# A minibinder against a mycobacterial anti-sigma factor antagonist

The binder covered a mixed surface on this Mycobacterium anti-sigma factor antagonist. Neighboring target helices presented a hydrophobic patch of phenylalanines, cysteines and alanines, bordered by arginines, while adjacent loops added acidic and aromatic side chains. The 63-residue starting design laid its first helix across this surface and brought a later loop alongside it. All structures and binding effects described here were predicted computationally, not measured.

Target sequence: MNADVAQPFTTRLSLSSQLVSELSDAQSRLRAVAQRSDVAVVVHAGGEVDAFNVDIWRRLISEAANAARSPGTFVVDVNSLSFMSCCAFGVLADEARRCDERRIVMRLVSAEPRVKRFVEACGFDGLLPIHLTAGAALAC

Starting binder: MSKREIRRAVFREYARGFIRQIIERSDMSDDEIVELAAGQKQFEQYRDDLIEIAESVIAELRA

Structure prediction before any mutation:
């Protein structure tokens, strides 16, 4: 962060106790931190998302999106995920539709070209714009 | 190759990897794998592709 520029205050987003417990279990293979400001919620995800833990992913994305204020921005940064199955993208697409109805712009952060190609192939790119970094996604 | 055909090919590449991972990491039966593929509601436009790919990968790996 540039110390010479005033930044909005951010706080750690309080997730449900069930979700915190699931994310603390290494067998879930999913890590996440979520932060909130007056204008945005940001999730930084690490590990993997596949058919075996997609329910944890769904709860994470839903809880974080529900914490976003309308109007506002919800950013999901997947640059630290080593794998995302197609079902993981389906969860993001469903939430993007709900965010759009709430006047919340949902943005995906990924530098992996295969992620961008898949999102476009499925027709999700209109409601789920992709940025290379969380900073770029928040500066919009 | 049309834009629609290109998009379908990209989807099918991901779907094959998804199914192969499930077979390699789980003890799901063939019927359970096909049911999982058919249940991907977010990809309804590619539901037939997902089912076909599940059956194809099963045949390839269990033959």
């Amino acid at each position: 962060m540039n110390a010479d520029v005033a930044q909005p205050f951010t706080t750690r987003l309080s997730l449900s106790s069930q979700l915190v417990s699931e994310l603390s279990d290494a067998q879930s293979r999913l890590r996440a931190v979520a932060q909130r400001s007056d204008v945005a919620v940001v999730v930084h995800a690490g590990g993997e998302v596949d058919a075996f833990n997609v329910d944890i992913w769904r709860r994470l994305i839903s809880e974080a999106a529900n914490a976003a204020r309308s109007p506002g921005t919800f950013v999901v940064d997947v640059n630290s995920l080593s794998f995302m199955s197609c079902c993981a993208f389906g969860v993001l697409a469903d939430e993007a539709r709900r965010c759009d109805e709430r006047r919340i712009v949902m943005r995906l952060v990924s530098a992996e070209p295969r992620v961008k190609r898949f999102v476009e192939a499925c027709g999700f790119d209109g409601l789920l714009p992709i940025h290379l970094t969380a900073g770029a996604a928040l500066a919009c | 190759m049309s834009k629609r055909e290109i998009r379908r090919a990209v989807f099918r590449e991901y779907a094959r990897g998804f199914i192969r991972q499930i077979i390699e990491r789980s003890d799901m039966s063939d019927d359970e794998i096909v049911e999982l593929a058919a249940g991907q509601k977010q990809f309804e436009q590619y539901r037939d592709d997902l089912i076909e790919i599940a059956e194809s990968v099963i045949a390839e790996l269990r033959a």

Each variant was made from, and compared with, the best design up to that point, called the baseline.

## Along the first helix

With p.Tyr14Ile, predicted affinity diminished versus the baseline, and the change was dropped. Binder Tyr14 had rested against target Phe89, Arg114 and Phe118 and hydrogen-bonded to the Arg114 backbone. The variant could not be placed reliably, perhaps because a short, branched side chain could not cover the surface that the ring had.

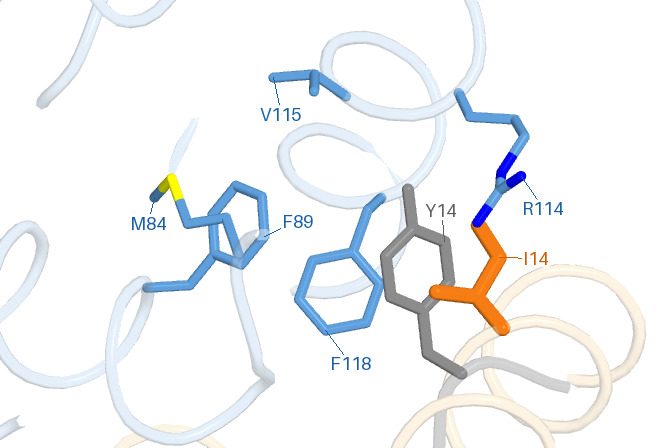
The p.Tyr14Ile change, with the old side chain gray, the new one orange, and target residues including Phe89, Arg114 and Phe118 blue. The close-ups each come from a single predicted structure, whose polar contacts are dashed; the discussion ignores those that don't recur across predictions.

Carrying p.Arg25Asn, the design was predicted to bind more weakly, so arginine stayed. Binder Arg25 had formed salt bridges with target Glu48 and Asp50, despite the positive charge of target Arg29 nearby. No dependable arrangement emerged for the variant; asparagine probably lacked the reach and charge to engage those acids.

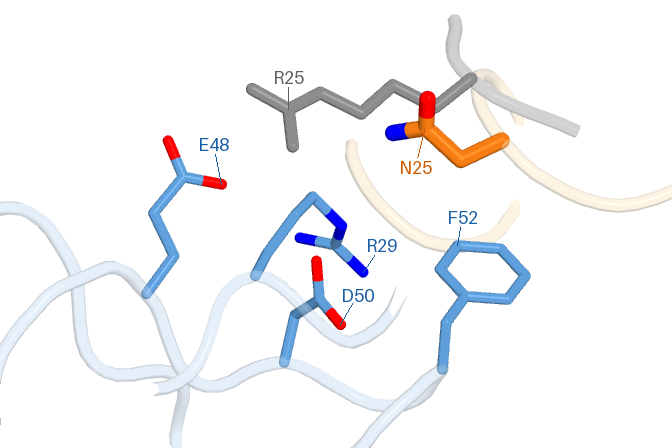
The p.Arg25Asn change beside target Arg29, Glu48, Asp50 and Phe52.

The computed verdict on p.Arg7Asp was stabilizing for binding, and this variant became the baseline. Binder residue 7 lay against target Ala121 before and after, so the contacts did not explain the gain. A more favorable charge near the target's arginine border was one possibility.

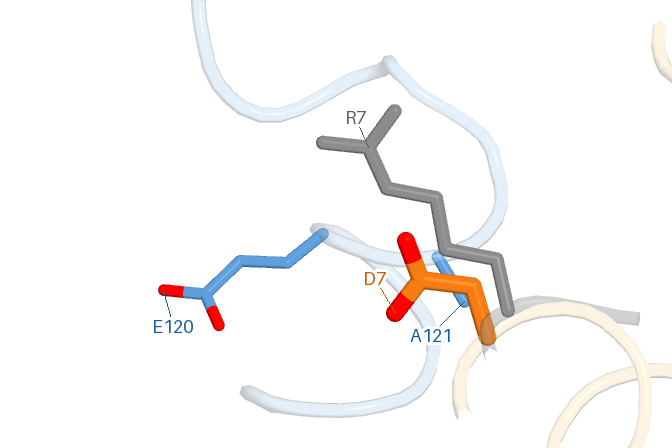
The p.Arg7Asp change beside target Glu120 and Ala121.

## The loop over the hydrophobic patch

The modelled interaction suffered greatly with p.Phe43Asp, which was discarded. Binder Phe43 had nestled among target Cys86, Phe118, Cys122 and Phe124, whereas the variant had no trustworthy placement. Aspartate would remove that nonpolar packing and introduce a charge that is costly to shield from water.

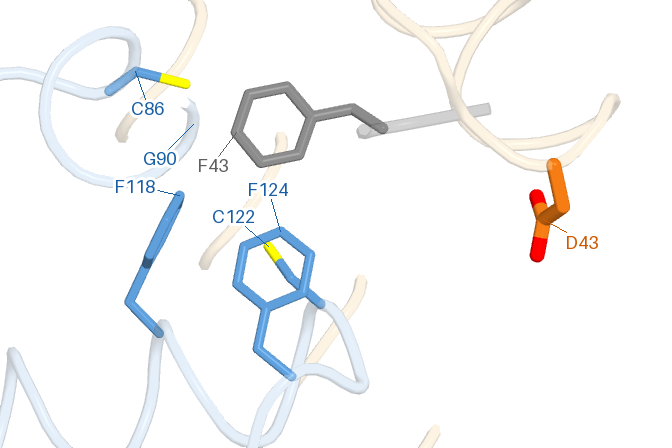
The p.Phe43Asp variant laid onto the earlier pose, with target Cys86, Phe118, Cys122 and Phe124.

## The ends of the first helix

The predicted affinity of p.Asp7Val came out behind the baseline, and aspartate was kept. Binder Asp7 had touched target Ala121, but the valine variant's position was uncertain. A nonpolar neighbor was apparently not enough to favor a nonpolar side chain, consistent with a role for negative charge here.

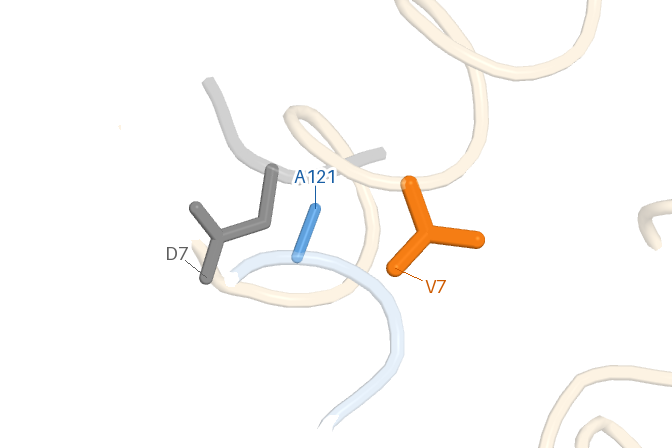
The p.Asp7Val variant laid onto the earlier pose, with target Ala121.

Computed affinity fell with p.Arg25Asp, and the baseline stood. Binder Arg25 had paired with target Asp50; aspartate lost that salt bridge and leaned on target Phe52 instead. Elsewhere, binder Glu13 gained a salt bridge to target Arg114, and binder Phe18 reached target Ala51. These additions apparently did not offset reversing the charge beside an acidic loop.

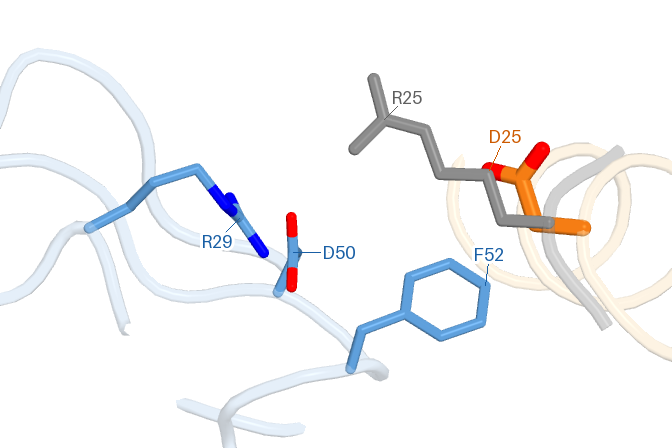
The p.Arg25Asp change beside target Arg29, Asp50 and Phe52.

## The loop's polar residues

Carrying p.Tyr46Asp, the binder was expected to be far weaker, and the change was rejected. Binder Tyr46 had hydrogen-bonded to the backbone of target Ala121. The variant lacked a reliable binding geometry, but a much shorter side chain, with no hydroxyl to donate a hydrogen bond, was plausibly a poor substitute.

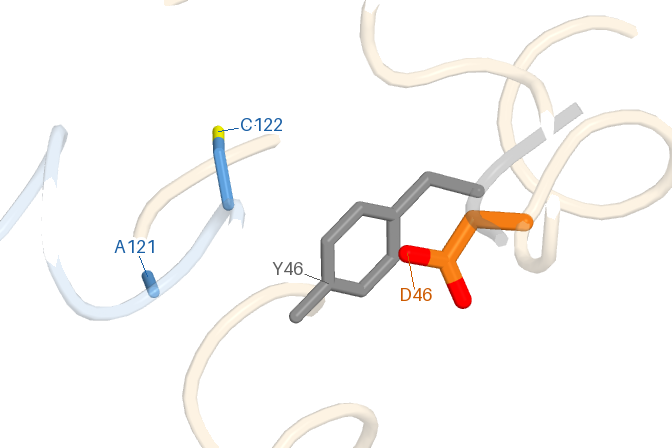
The p.Tyr46Asp variant superimposed on the earlier pose, with target Ala121 and Cys122.

The prediction for p.Gln45Trp was strongly destabilizing for binding, so glutamine remained. Binder Gln45 had made a hydrogen bond to the backbone of target Cys122. How the variant would sit was unresolved; a bulky, rigid indole may have been unable to approach the backbone as flexible glutamine did.

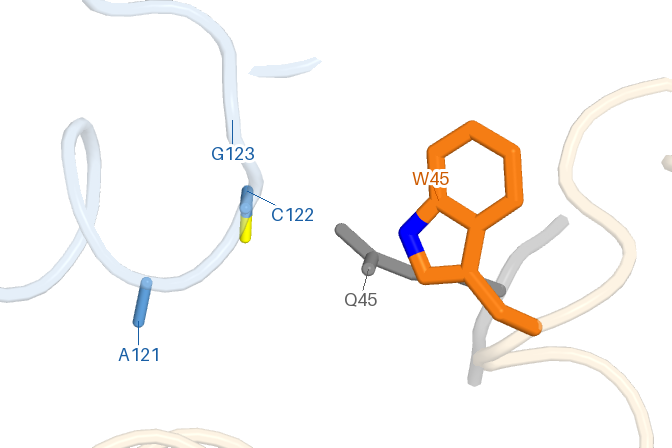
The p.Gln45Trp variant superimposed on the earlier pose, with target Ala121, Cys122 and Gly123.

The predicted interaction suffered with p.Gln42Ile, which was not carried forward. Binder Gln42 had lain over target Gly90 in the baseline and had also hydrogen-bonded to target Asp94 in the starting design. The variant yielded no convincing complex. Branched, nonpolar isoleucine may have fitted this partly polar edge less well.

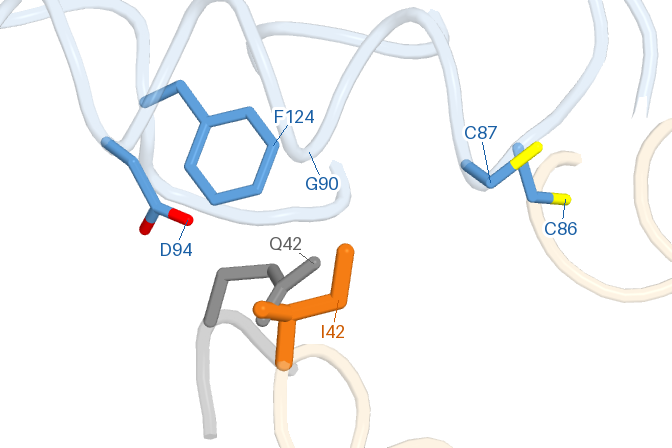
The p.Gln42Ile change near target Cys86, Gly90 and Asp94.

## The first helix at the acidic loop

The modelled affinity of p.Arg25Pro came out far behind, leaving the baseline unchanged. Binder Arg25 had supplied a salt bridge to target Asp50, and the variant could not be positioned with confidence. Besides lacking the charge, proline cannot donate a backbone hydrogen bond and may have distorted the end of the helix.

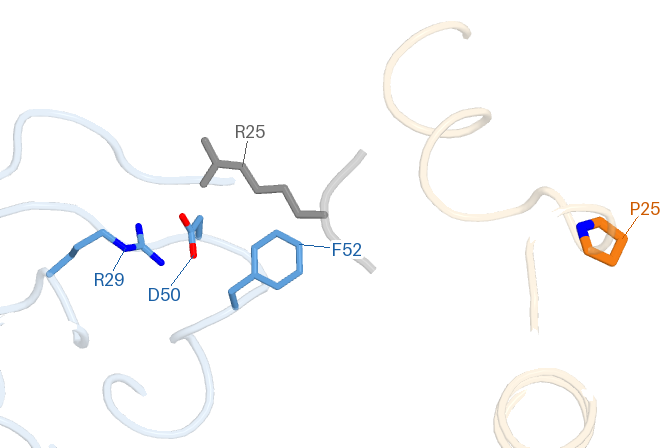
The p.Arg25Pro variant overlaid on the earlier pose, with target Arg29, Asp50 and Phe52.

## The first helix against the target helices

Predicted affinity dropped sharply with p.Phe11Trp, and phenylalanine was retained. Binder Phe11 had fitted against target Phe118 and Cys122, while the variant's contacts could not be established. Since tryptophan is also aromatic, the result suggested a site with little room for a larger ring system.

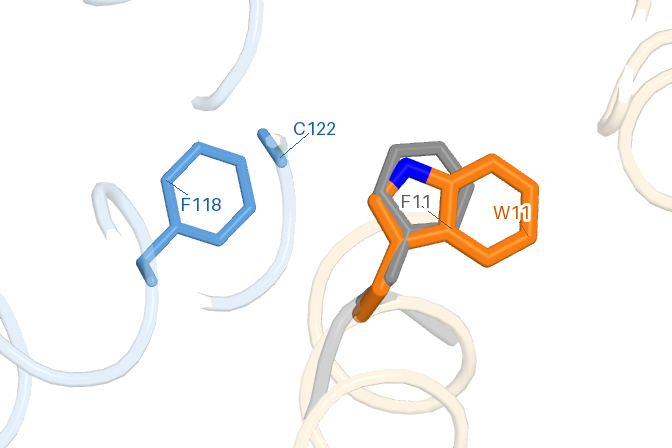
The p.Phe11Trp variant overlaid on the earlier pose, with target Phe118 and Cys122.

Carrying p.Tyr14Phe/p.Ser56Glu, the design was predicted to bind far more strongly, and both changes entered the baseline. In the preceding baseline, binder Tyr14 had contacted target Phe89 and Phe118 without its original hydrogen bond. Phenylalanine kept those partners and added target Arg114. Binder Glu13 also gained a salt bridge to target Arg114, and binder Phe43 met target Gly90.

Binder residue 56, in the third helix, had no persistent target contact as either serine or glutamate. Losing the tyrosine hydroxyl may have suited the hydrophobic patch, while glutamate could have affected helix stability or overall charge. Neither change was tested alone, so the credit could not be assigned.

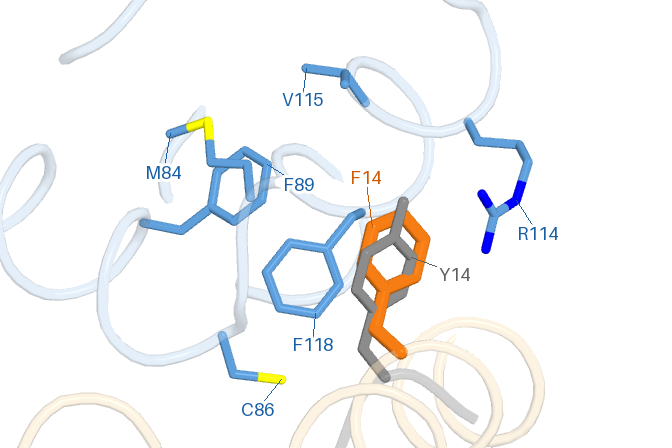
The p.Tyr14Phe change among target residues including Phe89, Arg114 and Phe118.

The reversion p.Asp7Arg was computed to be strongly destabilizing for binding and was set aside. Either side chain touched target Ala121. Binder Tyr46 gained packing against that alanine, while distant binder Met28 lost contact with target Phe52. Local contacts again offered little explanation, but the preference for aspartate held in this new background.

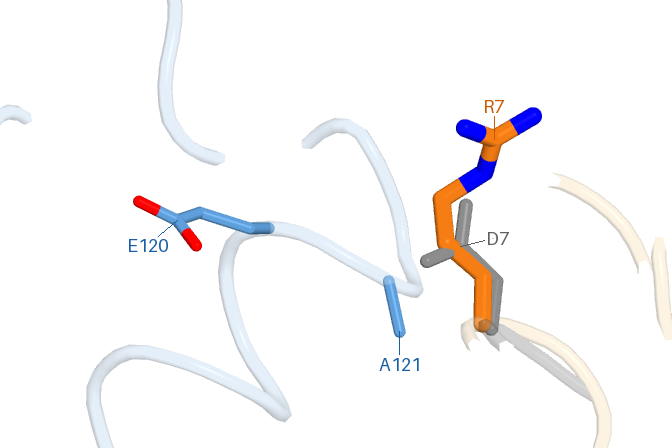
The p.Asp7Arg change beside target Glu120 and Ala121.

## The first helix toward the target loops

The modelled interaction suffered badly with p.Phe18Ile, so the baseline was kept. Binder Phe18 had covered target Ser85, Cys86 and Cys87, at the start of a target helix. No well-defined complex was obtained with isoleucine, which probably could not span this stretch as a broad, flat ring did.

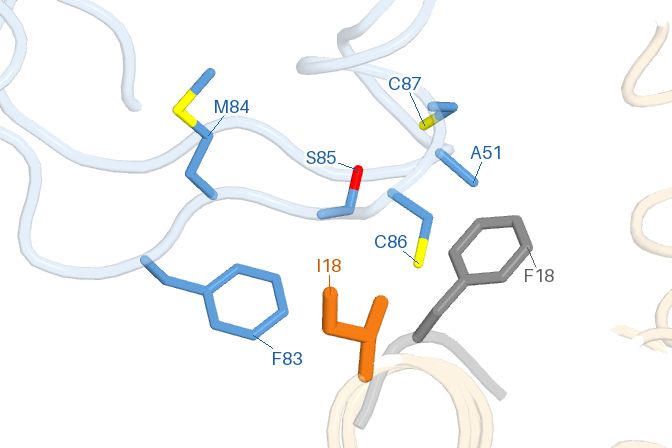
The p.Phe18Ile change near target Ser85, Cys86 and Cys87.

The predicted affinity of p.Gln21Asn came out ahead, making it the new baseline. Binder Gln21 had contacted target Asp50 and Phe83, with a hydrogen bond to Asp50. Asparagine kept the packing without that bond, and binder Arg25 gained contact with target Arg29. The shorter amide may have fitted more comfortably, although the contacts did not settle the reason.

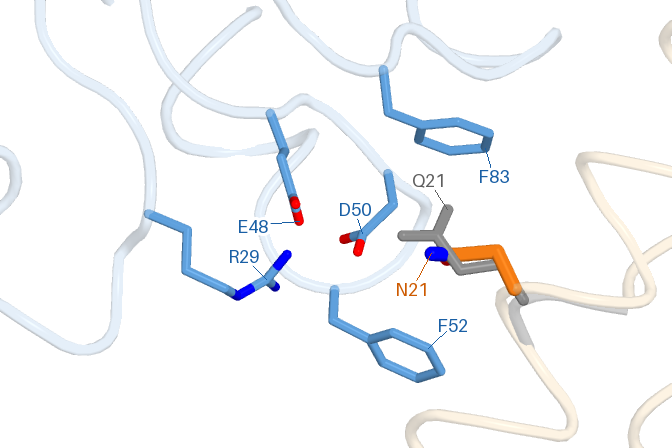
The p.Gln21Asn change near target Arg29, Asp50 and Phe83.

With p.Arg25Phe, computed affinity diminished greatly, and the change was dropped. Binder Arg25 had touched target Arg29 and Phe52 and formed a salt bridge with target Asp50; phenylalanine kept only the Phe52 contact. The binder shifted, its Asn21 leaving target Phe83 and its Ile22 and Met28 leaving target Phe52. This suggested that arginine helped hold the whole end of the helix in place.

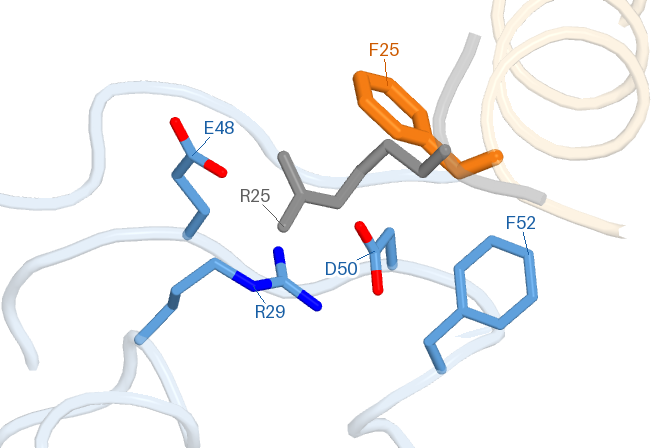
The p.Arg25Phe change beside target Arg29, Glu48, Asp50 and Phe52.

## The whole interface

The best design carried p.Arg7Asp/p.Tyr14Phe/p.Gln21Asn/p.Ser56Glu. It was predicted to bind far better than the start, and its interface was modelled with confidence.

Final binder: MSKREIDRAVFREFARGFIRNIIERSDMSDDEIVELAAGQKQFEQYRDDLIEIAEEVIAELRA

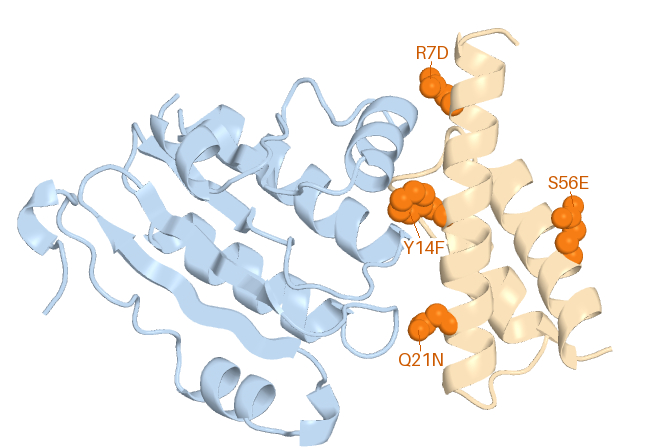
The final complex, with the target pale blue, the binder pale orange, and side chains that differ from the start as orange spheres.

The predictions favored an aromatic center, with phenylalanine at binder positions 11, 14 and 43 around target Phe118, and at position 18 over target Cys86 and Cys87. Support for binder Phe14 came only together with Glu56. Binder Val10 extended the central packing, while binder Ile22, Ser26 and Met28 gathered around target Phe52, though none of these was varied.

Around that center, the predictions favored polar binder residues of particular length and charge: Arg25 to pair with target Asp50, compact Asn21 beside it, and acidic Asp7 at the other end of the helix. In the binder loop, they favored Gln42 hydrogen-bonding to target Asp94, with Gln45 and Tyr46 bonding to the target backbone at Cys122 and Ala121, respectively.

The binder changes to avoid, as modelled, were isoleucine at 14, 18 or 42, tryptophan at 11 or 45, aspartate at 43 or 46, arginine or valine at 7, and every tested replacement of Arg25, despite the like charge it faced on the target.